A phenylalanine on one of the target's helices stands at the centre of this site, with a tryptophan beside it and arginines around the rim. The target is a response regulator transcription factor from Streptomyces, and the binder is a three-helix miniprotein. All structures and binding effects here come from computation, not measurement.

Target sequence: MLSRILLCEELPLMREGLHTLLDALPDIDVIASTESRMETLQLARTRSPDVILIGVSEVASAVRLVRSLGEEARPPGTAPGSVVFHNRGDDRGVAELLRAGTRGLLNRDATSAEVIAATRAVARGRASVGPDVIDSLVEWFRDGFTALRFDPGPEVGSLTGRERQVLSLVGQGLSVDDIAKDLYIGVSTVRTHLHRIRHKIGLGDRAQLVAFAYRTGLVRHAA

Starting binder: HKVYTLKEIKRIKELRDLAEVAFENFLKALKAFGKDQENKQYIKDLKEAIKEYTKVLEAYAEIVPDEMADQMIEVSEILLKMANQL

Backbone model:
Amino acid sequence: MLSRILLCEELPLMREGLHTLLDALPDIDVIASTESRMETLQLARTRSPDVILIGVSEVASAVRLVRSLGEEARPPGTAPGSVVFHNRGDDRGVAELLRAGTRGLLNRDATSAEVIAATRAVARGRASVGPDVIDSLVEWFRDGFTALRFDPGPEVGSLTGRERQVLSLVGQGLSVDDIAKDLYIGVSTVRTHLHRIRHKIGLGDRAQLVAFAYRTGLVRHAA
Amino acid sequence: HKVYTLKEIKRIKELRDLAEVAFENFLKALKAFGKDQENKQYIKDLKEAIKEYTKVLEAYAEIVPDEMADQMIEVSEILLKMANQL
């Protein structure tokens, strides 16, 4: 049974070379080749290829084409697989092509053997990615992981025991004078503790200090 | 400017630790898959690593600010697309 291949390749020499390469194989039939993304959509709809090879200069155009192919109204499980030739070093482009649903990704420097292997794998419903595509994915995910690390803010552990006592009383709504009275210390000493608390946790607004006291468990909600 | 509760801070730290482990396992599985893409065990390992990492990312997305949550969901969507293509 022949795998039915549609070529969408902008460069005339590459299009002819890919056509000749693939059509010489006993298990492959190149049913059409074109430079036009619009014609590719039309042919995919009317000719029902198994695999579409996509060679276009702009990754955004390839992403749009792959998305359009996946959005076509078809019986379930009949969408063609795509193999996209990508630019070396375009890590985000590789990630976007995967998000769009492409099954095969090759560098534009791919060998004839790599093109044939990817075409056959995708025709069988499998994924096929070139070795430099793996490197691009590793870098994209590593950069993404670094960017996703979330710091929820300062912890109560950075405060001394006396600083926690002062902050707890602030959270309970006591004034500086009331805190001084409650802790049996001078008003100036309370102000010194508050200065150190603000410096350590990076919050200056009284409302923020009250919220921090509740968040960290120094004060329980009365209601 | 959200102020997190103590319980929420504890949960965020748990998710960071889980995300680091899941991410390292994912990268290891991805590199192994890259070396031999017809290896059934490597494919299975990568699918499992993706499943675990996306689970952590989605839990993390429920508690972080919206902009960061959107980025976590985007990564999760790409990972799930990869798993479906294997």

That phenylalanine is F141. The binder's first and third helices close around it, while its N-terminal end lies along the target loop carrying F150 and P152. Below, residues numbered up to 86 are the binder's, and higher numbers are the target's.

## Round 1: F23Y, E77Q, I78E

With F23Y, E77Q and I78E, the binder appears, in the model, to bind much less tightly. Y23, in the first helix, keeps its packing and adds a hydrogen bond to the R142 backbone. In the third helix, Q77 loses the salt bridge to R99. E78 forms one, but gives up isoleucine's contacts with A95, W140 and F141. Abandoning that nonpolar patch is a plausible cost, though the edits cannot be separated. The starting binder remains the working design.

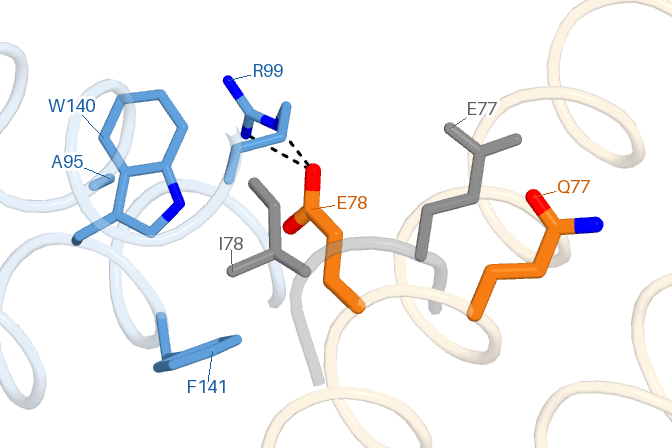
I78E and E77Q near A95, R99, W140 and F141, with old side chains gray, new ones orange and target residues blue. Each close-up shows one of several predicted models, with close polar atoms joined by dashes; the text goes by what most predictions agree on, which may be fewer bonds.

## Round 2: E74P

After E74P, the binder is predicted to bind about as before. This third-helix glutamate pairs with R92 and R99, whereas proline rests against R99 and W140. Either the salt bridges add little, as is common near solvent, or the new packing compensates. The edit is not kept.

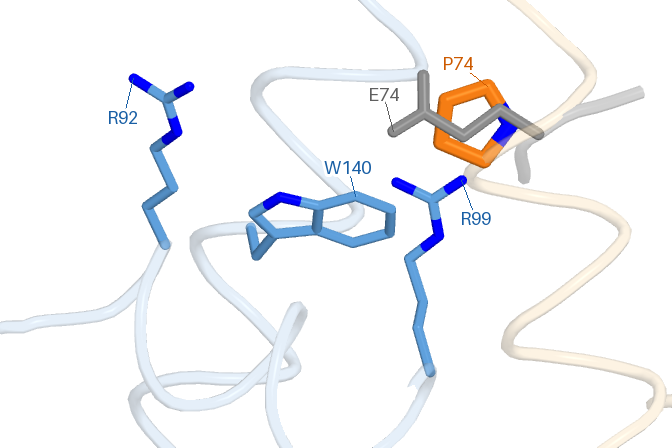
E74P beside R92, R99 and W140.

## Round 3: R16Y, K81A, M82F

R16Y, K81A and M82F together yield a binder predicted to be tighter. R16, in the first helix, hydrogen-bonds to the F150 backbone but sits near the like-charged R149. Tyrosine removes that repulsion, hydrogen-bonds to R149 and lays its ring against F145 and L148. In the third helix, A81 still touches R99, with no positive charge of its own, and F82 keeps L98 while losing F141. Less positive charge near arginines may be what helps, but no edit is tested alone. All three enter the working design.

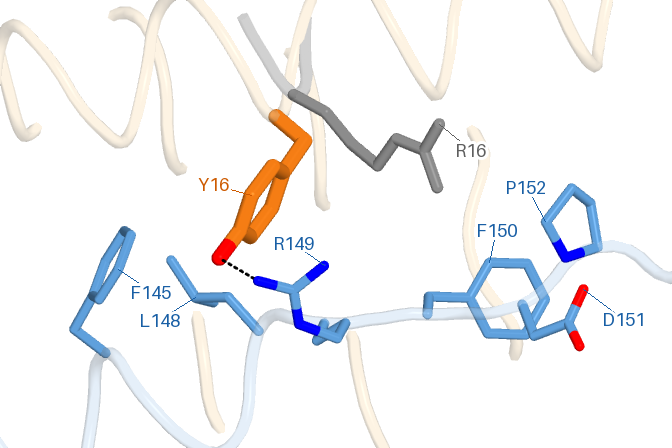
R16Y against F145 and the stretch from L148 to P152.

## Round 4: I9M

With I9M, the modelled binder appears to hold the target about as tightly. Near the start of the first helix, isoleucine touches P152 and E155, and methionine retains only P152. Either nonpolar side chain seems adequate against the proline ring. I9 stays.

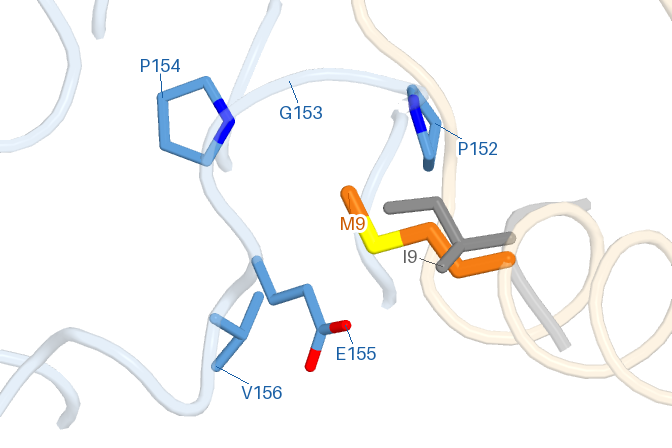
I9M beside the target loop from P152 to V156.

## Round 5: I78F

After I78F, predicted binding is much looser. Phenylalanine meets the same residues as isoleucine: A95, L98, R99, W140 and F141. Nearby, however, E74 loses its salt bridges. That alone is an unlikely explanation, since E74P loses them at no evident cost. I suspect the rigid ring is too bulky for this hollow, though the contacts do not establish it. I78 stays.

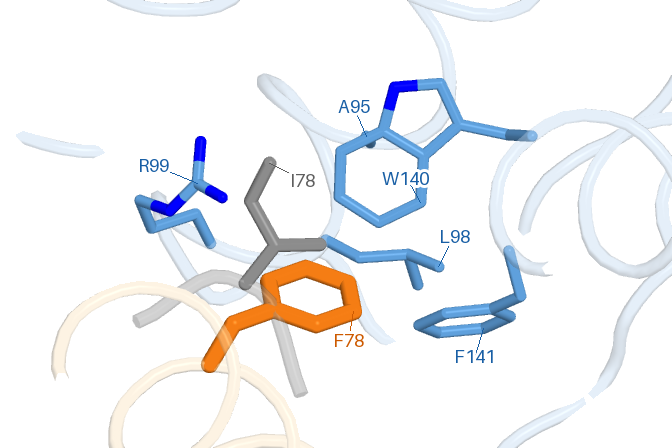
I78F among A95, L98, R99, W140 and F141.

## Round 6: V75I

V75I yields a tighter binder by prediction. Valine, in the third helix, already packs against W140 and F141, and isoleucine keeps both while reaching G144. Glycine has no side chain, so it probably leaves a shallow recess that the extra carbon fills. I75 joins the working design.

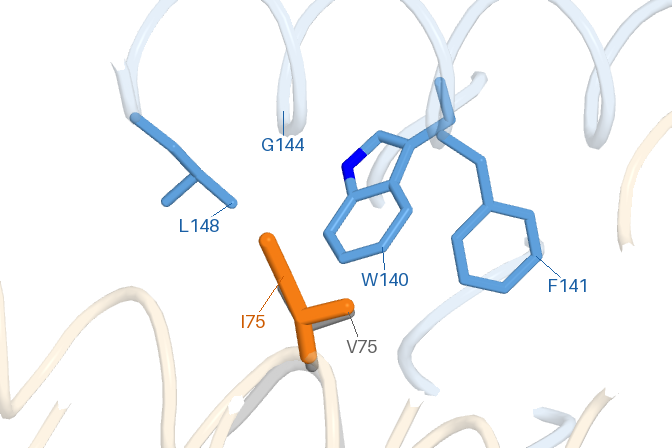
V75I near W140, F141, G144 and L148.

## Round 7: L6Y, F26Y, M68K

With L6Y, F26Y and M68K, the binder is computed to bind much less tightly. In the first helix, Y6 settles against V156, which leucine only grazes, and Y26 stays on F141. In the third, K68 hydrogen-bonds to the A147 backbone but loses methionine's packing on L148 and F150. That lost nonpolar contact could be responsible, as could a hydroxyl pressed near F141. None is kept.

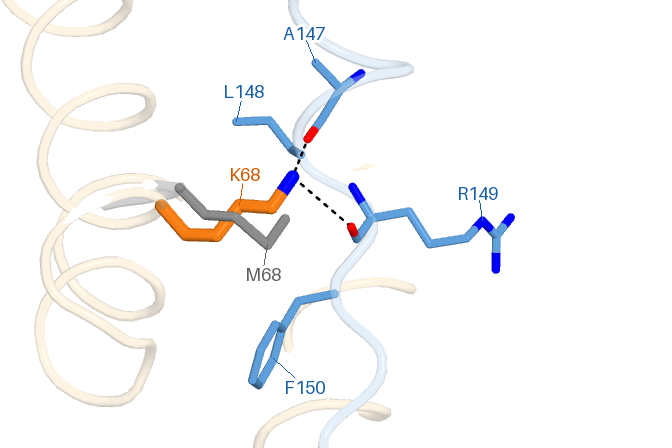
M68K beside A147, L148, R149 and F150.

## Round 8: F26W, Y60H, E77Q

After F26W, Y60H and E77Q, the binder likely binds far more loosely, according to the model. W26 still meets F141, but with a larger ring. H60, in the second helix, lacks tyrosine's reach and loses the hydrogen bond to the L148 backbone. Q77 trades its salt bridge with R99 for a neutral hydrogen bond. Any of these might contribute, and the working design is unchanged.

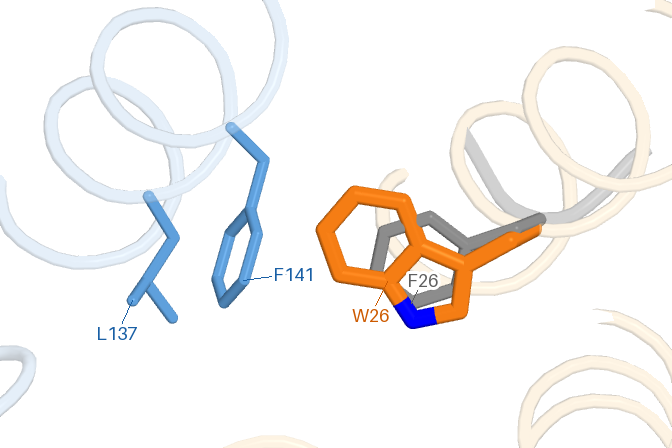
F26W next to L137 and F141.

## Round 9: M68L

M68L yields a binder predicted to match the working design. Leucine covers L148 and F150 as methionine does, and as lysine does not, suggesting that this position needs nonpolar bulk more than an exact shape. Y60 also loses its hydrogen bond to L148, so that bond looks dispensable. M68 stays.

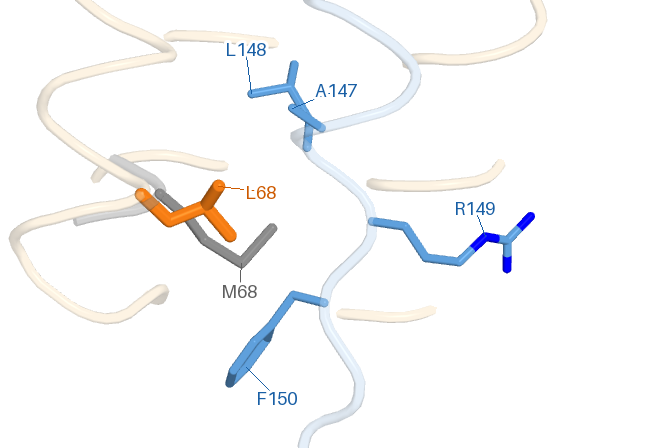
M68L beside A147, L148, R149 and F150.

## Round 10: E20R, F23W, L86I

With E20R, F23W and L86I, modelled binding appears much weaker. R20 and W23, both in the first helix, lose the contacts their predecessors make with F145, though W23 keeps F141 and R142. The terminal I86 packs more closely on A127. The binder also shifts, pulling Y4 off F150 and P152, and I9 off P152. A bulkier ring or a new positive charge near the target's arginines could drive that movement. All three are dropped.

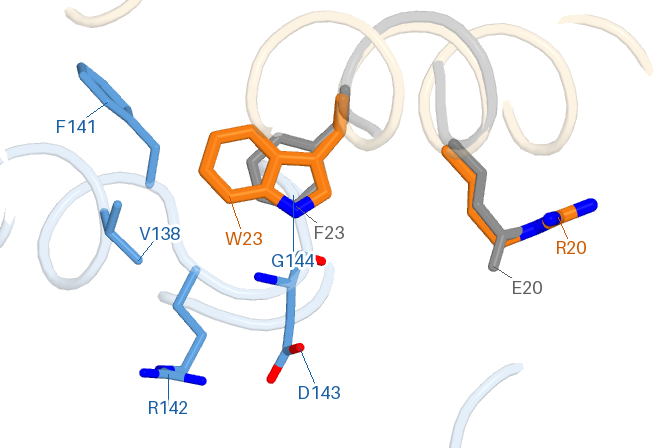
F23W and E20R near V138 and F141 to G144, with the old binder overlaid on the new pose.

## Round 11: K40E

After K40E, the binder is expected to bind much as before. The second-helix lysine has no lasting contact with the target, while glutamate forms a salt bridge with R126. At the edge of the site, water probably competes well enough to cancel the gain. K40 stays.

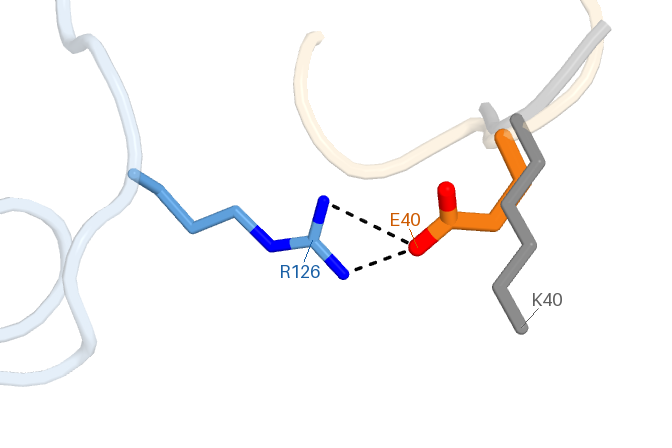
K40E and the target's R126.

## Round 12: F26I, K31M, I75M

F26I, K31M and I75M yield a far looser binder in the prediction. I26 still touches F141, now without an aromatic ring. M31 removes a like charge near R142 but only brushes V138, where lysine packs. M75 keeps W140 and loses F141 and G144. The binder shifts, perhaps because its fit around F141 is disturbed from both helices. None carries forward.

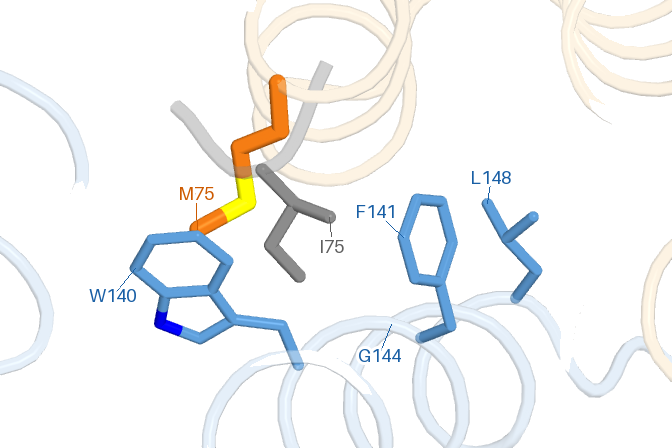
I75M near W140, F141, G144 and L148.

## Round 13: Q85A

With Q85A, the binder appears just about as tight in the model. Glutamine, near the C-terminus, touches G101 and hydrogen-bonds to R103. Alanine loses G101 but packs on R103 and bonds to it through its own backbone, which may make the long side chain unnecessary. Q85 stays.

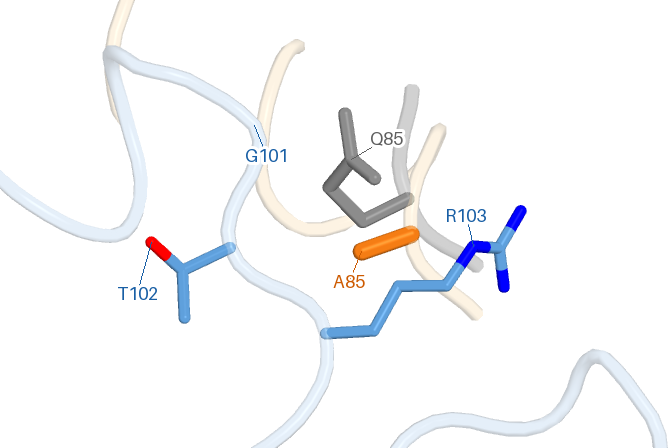
Q85A beside G101, T102 and R103.

## Round 14: L30N

After L30N, the binder is predicted to bind much more loosely. Leucine, in the first helix, packs on V138. Asparagine instead hydrogen-bonds to the I134 backbone, the binder shifts, and neighbouring K31 also leaves V138. The new bond probably cannot repay placing an amide on this greasy surface. L30 stays.

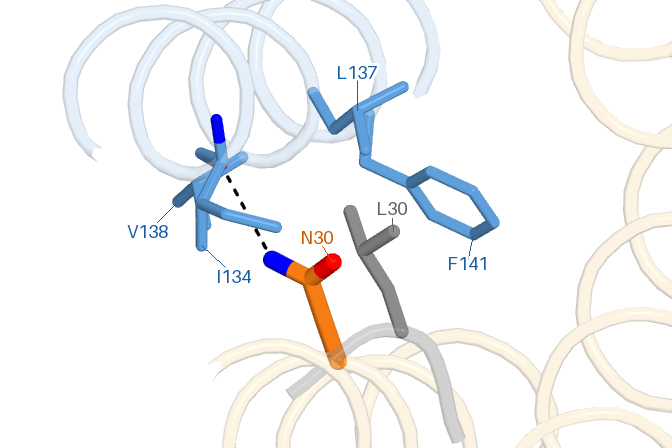
L30N among I134, L137, V138 and F141.

## Round 15: I12A, E74G, I75K

I12A, E74G and I75K yield a much weaker binder by computation. A12, in the first helix, keeps F150 but loses P152. G74 forfeits the salt bridges without supplying proline's packing. K75 touches only G144, leaving W140 and F141, and I78 slips off F141 too. A charge beside the aromatic pair is my main suspect, though the effects are entangled. None is kept.

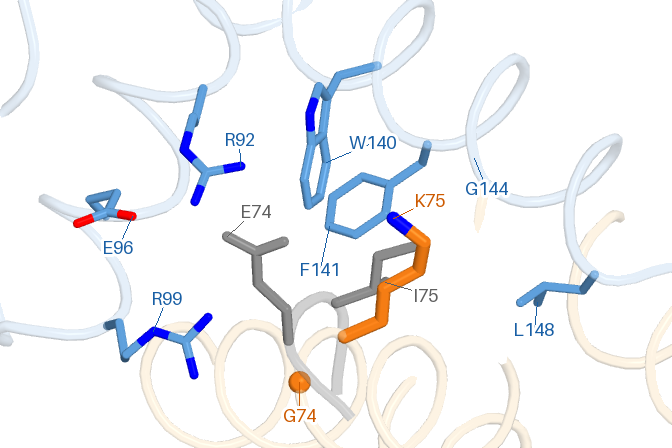
I75K and E74G near R92, E96, R99, W140, F141, G144 and L148.

## Round 16: I75A

With I75A, the binder appears to bind less tightly in the model. Alanine makes no lasting target contact where isoleucine spans W140, F141 and G144. Together with the valine result, this suggests that the position rewards filling the space, while methionine's lost contacts hint that shape matters too. I75 stays.

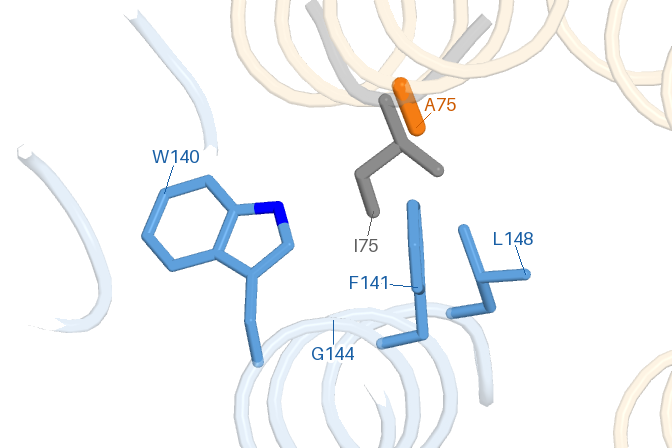
I75A near W140, F141, G144 and L148.

## What the target wants

The best design is the one from round 6, carrying R16Y, V75I, K81A and M82F. It is predicted to bind much more tightly than the starting binder, with a confidently modelled interface.

Final binder: HKVYTLKEIKRIKELYDLAEVAFENFLKALKAFGKDQENKQYIKDLKEAIKEYTKVLEAYAEIVPDEMADQMIEISEILLAFANQL

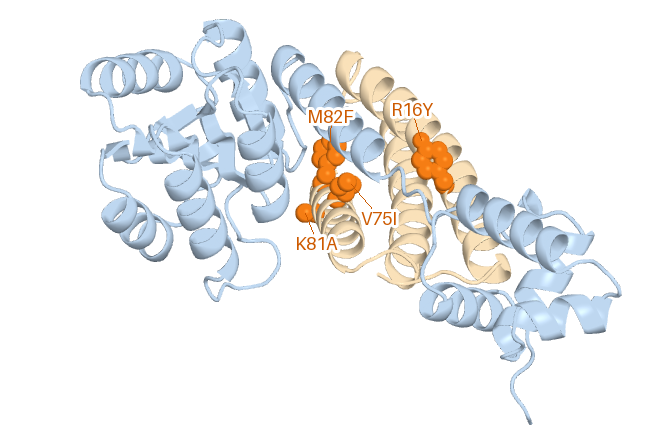
The final complex, with the target pale blue, the binder pale orange and side chains that differ from the start as orange spheres.

The predictions favor a closely fitted nonpolar core. The clearest preferences, each from single edits, are isoleucine at 75 and 78 against W140 and F141, and leucine at 30 against V138. F23 and F26 complete the contact around F141, and every design replacing either fares much worse, although always with other edits present.

Farther out, the favored design puts tyrosine at 16 against F145 and R149, alanine at 81 beside R99 and phenylalanine at 82 on L98, a combination supported only as a group. Position 68 accepts methionine or leucine over L148 and F150, and position 9 accepts isoleucine or methionine on P152. Positions 40, 74 and 85 tolerate the changes tried, with no predicted gain.

The models argue against an aromatic ring at 78, a side chain as small as alanine at 75, and polar or charged groups in the core, even when they bring a new hydrogen bond or salt bridge.